# Refining a minibinder against glutaredoxin

On glutaredoxin from Pseudodesulfovibrio, a proline-bearing loop and the helix after it lie between an exposed strand and a positively charged patch. A 91-residue minibinder covers this surface with its first and fourth helices and an acidic loop near its N-terminus. All structures and binding effects here are computed, not measured, and may be mistaken.

Target sequence: MAEVVIYGKPACPHTQKALNAYPEAEFRDVLASSQFLEESLHFSGGQRRIPVILKNGEPSIGFNGGS

Starting binder: SNNEEEEFESNGASNEEKNVIIALKEFALDMAKKQGKEKEAKKLVKKFEKAVKEKGYKKAGLEILDALEKSGIDISARRSWVRSLRRFLRS

This is the structural model for those sequences.
């Protein structure tokens, strides 16, 4: 089981930045799977925004790159 | 400053092309650097840049992903992203 899961789109720059920060993360493409989209909305509380990042099951919306 | 995020439905246009081009170049160089093949990846990136101008970023993107594998550069660490990106590039 991956410690970090990232929901997003492969061409989304914020998703790409999150993947660069967590190179071992499992990527879940919300454009390719309605189940992944529904999971993303569940974790974000219905917010239609990406990426959604799960760290050991704890969700956050968007990537904070340390600024 | 705020978390970096975007709406699901936002844009599909020219910014997307620039972002994919940058991501592919950085990915190629990062994977190759970790494996001592940076010189090979730099050659592939130059060919990719030419291919973008000649046949568009989607076809060029598929070509550099294939070329990385054929050059013996292991890209399996980002397997799920590579698979998703190929799907996008084929669309």
């Amino acid at each position: 089981m991956a410690e970090v899961v990232i929901y997003g789109k492969p061409a989304c720059p914020h998703t790409q930045k999150a993947l660069n920060a967590y190179p071992e993360a499992e990527f879940r493409d919300v454009l390719a799977s309605s189940q992944f989209l529904e999971e993303s909305l569940h974790f974000s509380g219905g917010q239609r925004r990406i990426p959604v990042i799960l760290k050991n099951g704890e969700p956050s919306i968007g990537f904070n790159g340390g600024s | 400053s705020n978390n970096e995020e975007e709406e699901f439905e936002s844009n599909g246009a020219s910014n997307e092309e620039k972002n994919v081009i940058i991501a592919l170049k950085e990915f190629a160089l990062d994977m190759a650097k970790k494996q001592g093949k940076e010189k090979e990846a730099k050659k592939l990136v130059k060919k990719f840049e030419k291919a973008v101008k000649e046949k568009g970023y989607k076809k060029a993107g598929l070509e550099i992903l294939d070329a990385l594998e054929k050059s013996g550069i292991d890209i399996s660490a980002r397997r799920s992203w590579v698979r998703s990106l190929r799907r996008f590039l084929r669309s």

Each variant is made from the running best, initially the starting binder, and compared with it.

## The acidic loop and the loop before helix 4

The first variant changes binder asparagine 3 to glutamate and isoleucine 21 to threonine. Asn3 hydrogen-bonds to the target's Ile61 backbone and rests on its Gly62, while Ile21 makes no lasting contact. Predicted binding is about the same. Glu3 only grazes target Asn64, suggesting that the old hydrogen bond is dispensable.

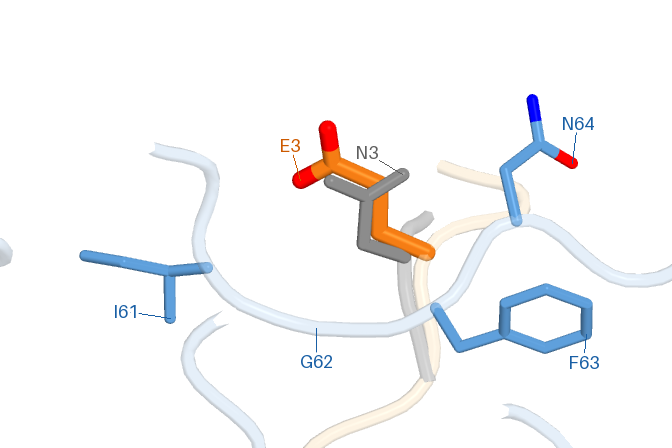
Asparagine 3 (gray) to glutamate (orange), with target Ile61 through Asn64 in blue. Each close-up shows one of several predicted models, with close polar atoms joined by dashes; the text goes by what most predictions agree on, which may be fewer bonds.

Next come glutamate 9 to glycine and arginine 78 to valine. Glu9 forms a salt bridge with target Arg48, and Arg78 meets target Leu19 and Asn20. This variant ranks worse. It yields no reliable pose, so contacts cannot explain the decline.

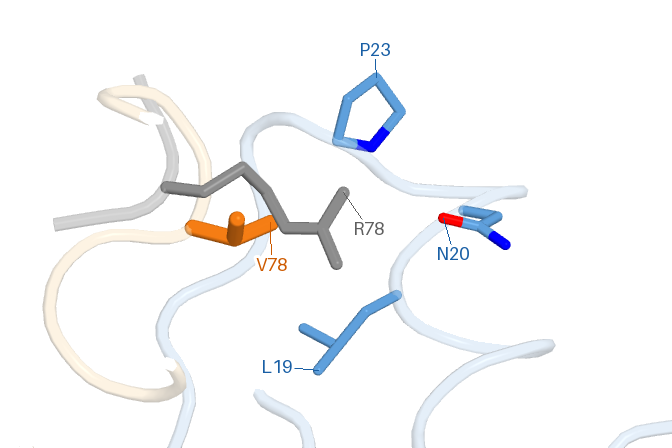
Arginine 78 to valine, with target Leu19, Asn20 and Pro23.

Asparagine 3 to serine is paired with glutamate 4 to methionine. Asn3 lies along target Ile61 and Gly62; Glu4 hydrogen-bonds to target His14 and forms a salt bridge with Lys17. The ranking hardly moves. Met4 loses those side-chain bonds but keeps packing on target His14 and a backbone bond to Phe63, which may be enough.

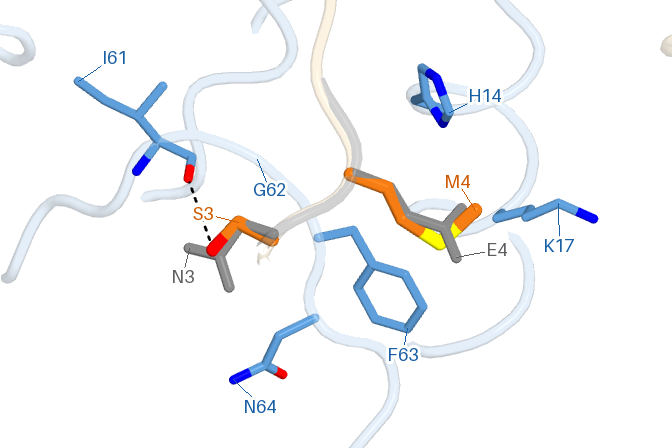
Glutamate 4 to methionine and asparagine 3 to serine, with target His14, Lys17, Gly62 and Phe63.

## The helices around the target's proline loop

Still on the starting binder, aspartate 30 goes to asparagine and phenylalanine 88 to glutamine. Asp30 has no steady partner, and Phe88 leans on target Ala11. The modelled interaction gets much stronger, making this the running best.

Asn30 only brushes target Asn20, and Gln88 target Pro10. Elsewhere, binder Asn19 gains contact with target Ala11, binder Arg78 with the target's Ala25 backbone, and binder Trp81 with target Gln16. Shedding a charge and a bulky ring may let the helices settle, though neither replacement can be credited alone.

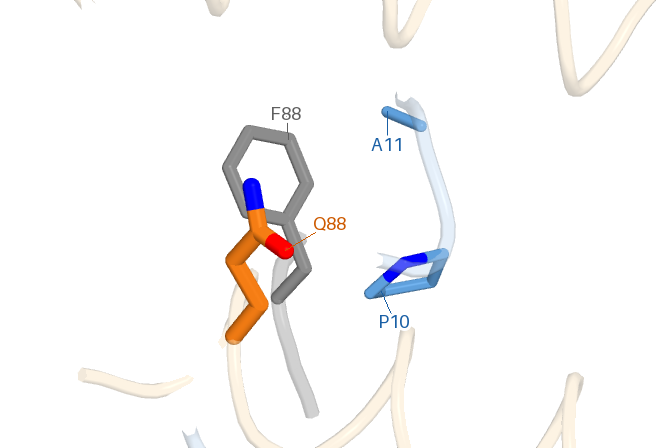
Phenylalanine 88 to glutamine, with target Pro10 and Ala11.

In helix 1, asparagine 19 to aspartate accompanies glutamate 26 to aspartate. Asn19 sits against target Ala11 and Pro13, and Glu26 just reaches target Asn20. Predicted binding holds level. Asp19 keeps the same partners, and Asp26 hydrogen-bonds to target Asn20 without evident net benefit.

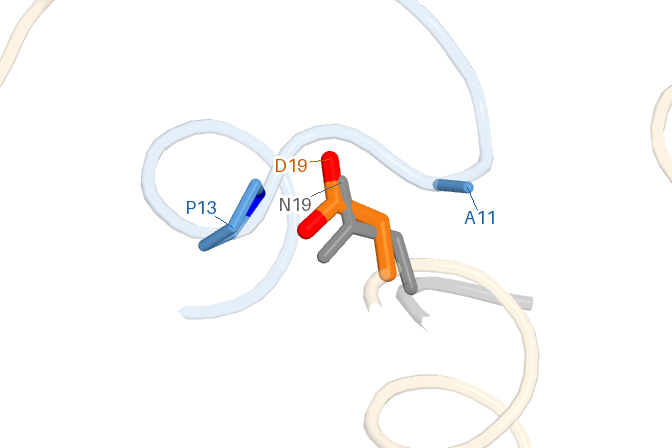
Asparagine 19 to aspartate, with target Ala11 and Pro13.

Leucine 85 to methionine alters a helix 4 residue resting on target Pro10. Predicted binding is stronger, and the replacement is carried forward. Met85 covers both Pro10 and Ala11 of the target, probably because its flexible, unbranched chain follows this small nonpolar surface more closely.

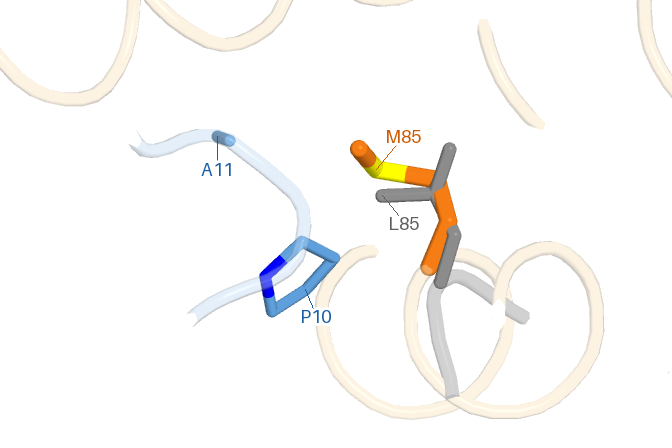
Leucine 85 to methionine, with target Pro10 and Ala11.

Glutamate 26 to leucine and alanine 77 to arginine alter residues that skim target Gln16 and Pro23, respectively. The variant ranks about the same. Leu26 packs against target Gln16 and Lys17, and Arg77 bonds to the target's Pro23 backbone, so added contacts need not improve a prediction.

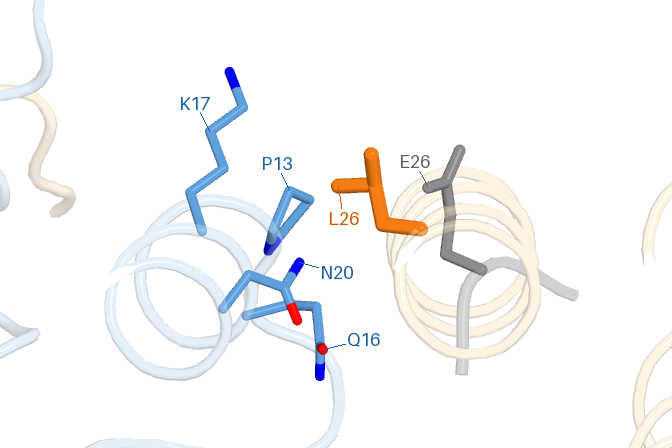
Glutamate 26 to leucine, with target Gln16, Lys17 and Asn20.

## The two flanks of the interface

Glutamate 4 to leucine is combined with arginine 78 to glycine. Glu4 engages target His14, Lys17 and Phe63, while Arg78 now hydrogen-bonds to the target backbone at Leu19, Tyr22, Pro23 and Ala25. The modelled interaction gets much weaker. Leu4 retains its packing and backbone bond, but Gly78 loses contact. Since methionine is tolerated at position 4, the missing arginine is the likelier cause.

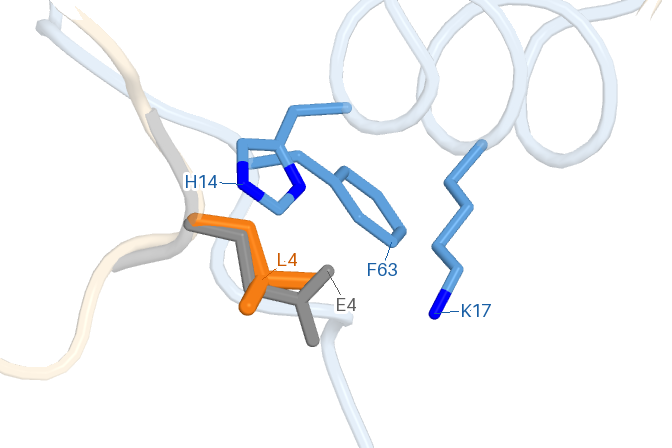
Glutamate 4 to leucine, with target His14, Lys17 and Phe63.

Another variant takes phenylalanine 8 to tryptophan and arginine 78 to leucine. Phe8 nestles among target Leu37, Leu41, Arg48, Arg49 and Ile50, and Arg78 holds the target backbone around Pro23. Predicted binding is far weaker. Trp8 stays in place with altered packing. Leu78 still touches target Leu19 and Pro23 but cannot donate side-chain hydrogen bonds, suggesting that packing alone is insufficient there.

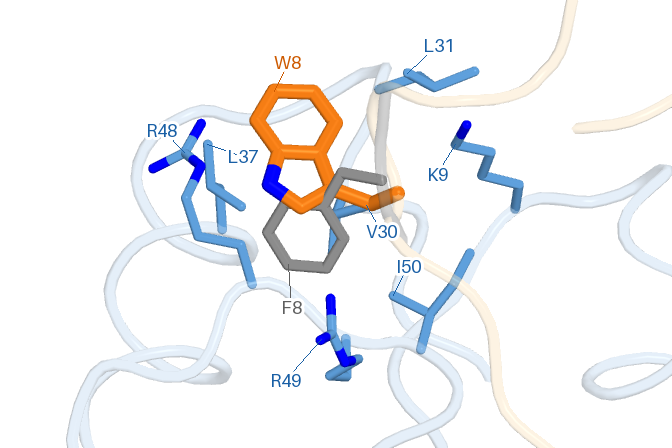
Phenylalanine 8 to tryptophan, with target Lys9, Leu37, Arg48 and Ile50.

Phenylalanine 8 to tryptophan also appears with serine 80 to valine. Phe8 makes backbone bonds to target Lys9 and Arg48, and Ser80 hydrogen-bonds to the target's Phe27 backbone. The pair is predicted to diminish binding. Val80 has no hydroxyl to offer the strand, and Trp8 loses its bond to target Arg48. Either loss could contribute.

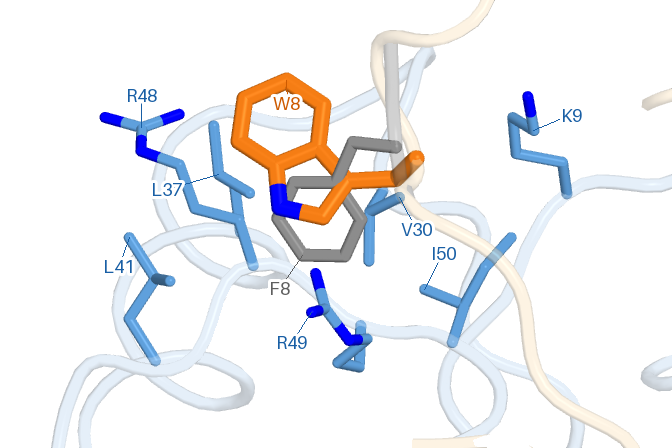
Phenylalanine 8 to tryptophan, with target Leu37, Arg48, Arg49 and Ile50.

Glutamate 5 to aspartate shortens a side chain that pairs with target Arg49 and touches Ile61. The modelled interaction is essentially unchanged. Asp5 keeps the salt bridge and adds contacts with target His14 and Gly62, so either acid seems to serve.

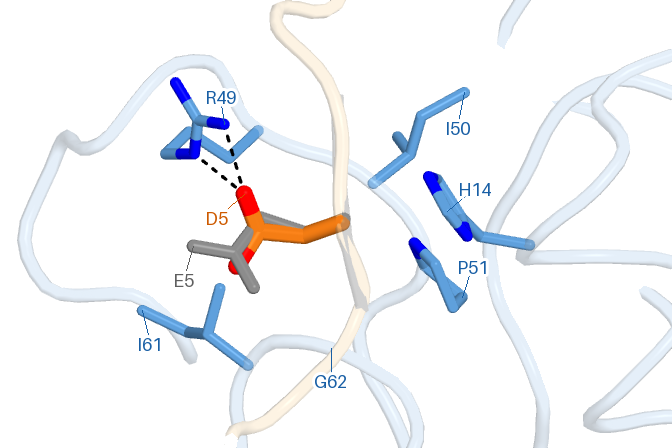
Glutamate 5 to aspartate, with target His14, Arg49, Ile61 and Gly62.

Glutamate 4 to isoleucine comes with asparagine 19 to glutamine. Glu4 contacts target His14, Lys17 and Phe63, and Asn19 target Ala11 and Pro13. This variant ranks worse. Gln19 keeps its partners, but Ile4 loses the packing and backbone bond that methionine and leucine preserve, and binder Glu6 and Glu7 lose their salt bridges. Isoleucine branches close to the backbone, which may distort the loop.

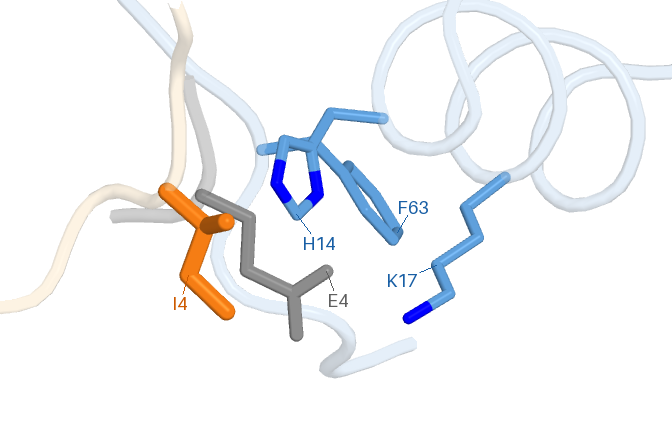
Glutamate 4 to isoleucine, with target His14, Lys17 and Phe63.

Glutamate 5 to aspartate, beside target Arg49, is now joined by tryptophan 81 to tyrosine. Trp81 lies against target Pro10, Leu19 and Phe27 and bonds to the Pro10 backbone. Predicted binding is weaker, although Tyr81 keeps these contacts and adds a bond to target Gln16. Asp5 alone is neutral, which points to tyrosine, whose smaller ring may fill the site less fully.

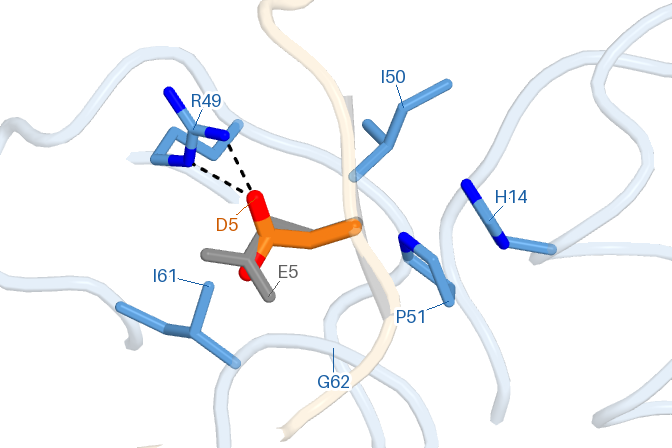
Glutamate 5 to aspartate, with target Arg49, Ile61 and Gly62.

## Along the target's helix and its adjoining loops

Alanine 23 to valine is tested with methionine 85 to proline. The Ala23 backbone bonds to target Gln16, and Met85 covers target Pro10 and Ala11. The variant ranks far worse, and no dependable pose emerges. Proline lacks the backbone hydrogen a helix needs, so it plausibly disrupts helix 4.

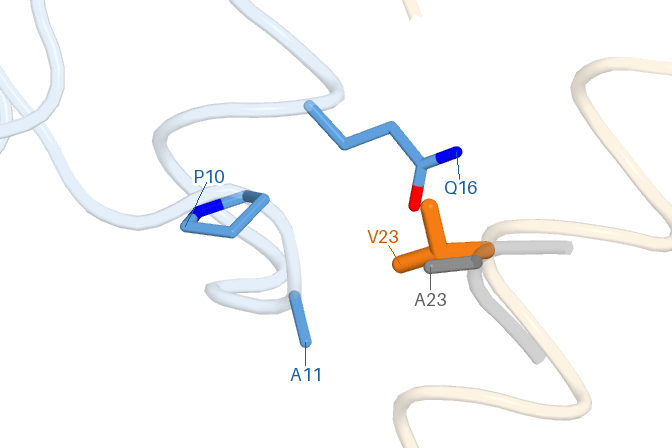
Alanine 23 to valine, laid onto the earlier design's pose, with target Pro10, Ala11 and Gln16.

Alanine 77 to isoleucine enlarges a residue that scarcely reaches target Pro23. Predicted binding stays much as it was. Ile77 rests on target Glu24, but as with arginine here, the extra contact appears to matter little.

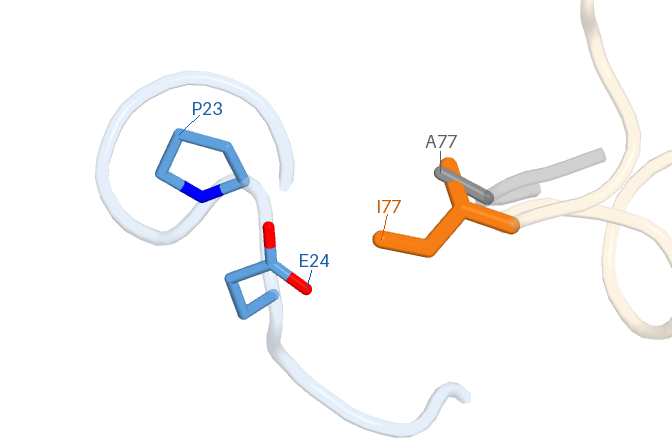
Alanine 77 to isoleucine, with target Pro23 and Glu24.

Alanine 23 to valine is next paired with glutamate 26 to aspartate. Both old residues meet target Gln16, Glu26 only lightly. The combination is predicted to boost binding and becomes the running best. Val23 packs against target Ala11, Cys12, Pro13 and Gln16, Asp26 hydrogen-bonds to target Asn20, and binder Ile22 and Trp81 gain contacts too. Asp26 brings no gain in its earlier pairing, so valine's added nonpolar bulk is the likelier source, though it is not tested alone.

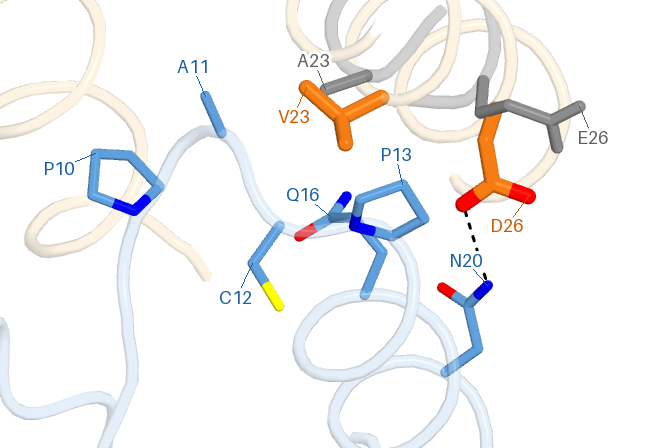
Alanine 23 to valine and glutamate 26 to aspartate, with target Ala11, Cys12, Pro13, Gln16 and Asn20.

Glutamate 9 to aspartate is combined with arginine 78 to methionine. Glu9 pairs with target Arg48, and Arg78 bonds to the backbone where the target's helix ends. The modelled interaction gets weaker. Asp9 preserves its salt bridge, whereas Met78 only packs on target Leu19, again implicating the arginine's hydrogen bonds.

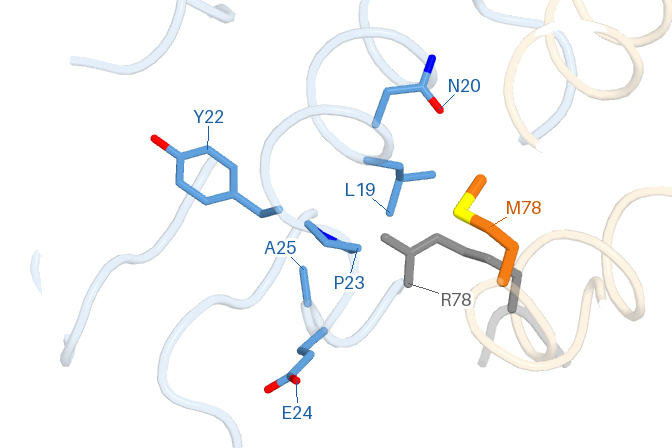
Arginine 78 to methionine, with target Leu19, Tyr22, Pro23 and Ala25.

## The interface as a whole

The best design carries alanine 23 to valine, glutamate 26 to aspartate, aspartate 30 to asparagine, leucine 85 to methionine and phenylalanine 88 to glutamine. It ranks far better than the start, with a confidently predicted interface.

Final binder: SNNEEEEFESNGASNEEKNVIIVLKDFALNMAKKQGKEKEAKKLVKKFEKAVKEKGYKKAGLEILDALEKSGIDISARRSWVRSMRRQLRS

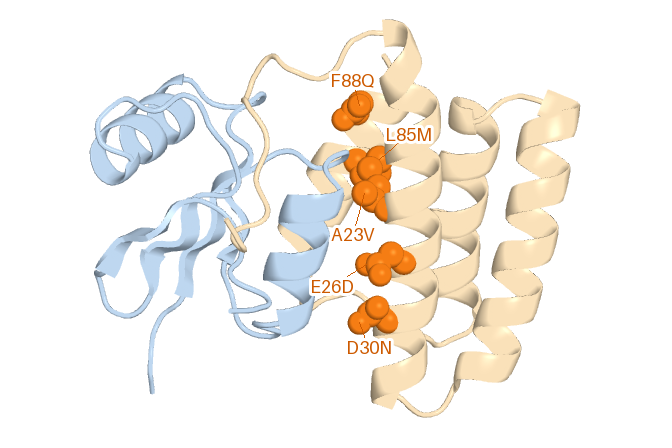
The final complex, with the target pale blue, the binder pale orange and the replaced side chains as orange spheres.

The predictions favor close nonpolar packing around target Pro10 through Pro13, supplied by binder Val23, Trp81 and Met85. They also favor arginine at binder position 78, whose guanidinium group suits the target's exposed backbone carbonyls. Every variant lacking it ranks worse, although each carries another replacement as well. Small polar side chains at binder positions 26, 80 and 84 bond to target Asn20, Phe27 and Asp29, and neutral amides at binder positions 30 and 88 are favored as a pair.

Against the target's basic patch, the favored designs keep an acidic loop with Phe8 and intact backbone hydrogen bonds. Binder positions 3, 5 and 77 tolerate the replacements tried. The predictions argue against proline in helix 4 and tyrosine at 81 and, less certainly, against isoleucine at 4, tryptophan at 8 and valine at 80.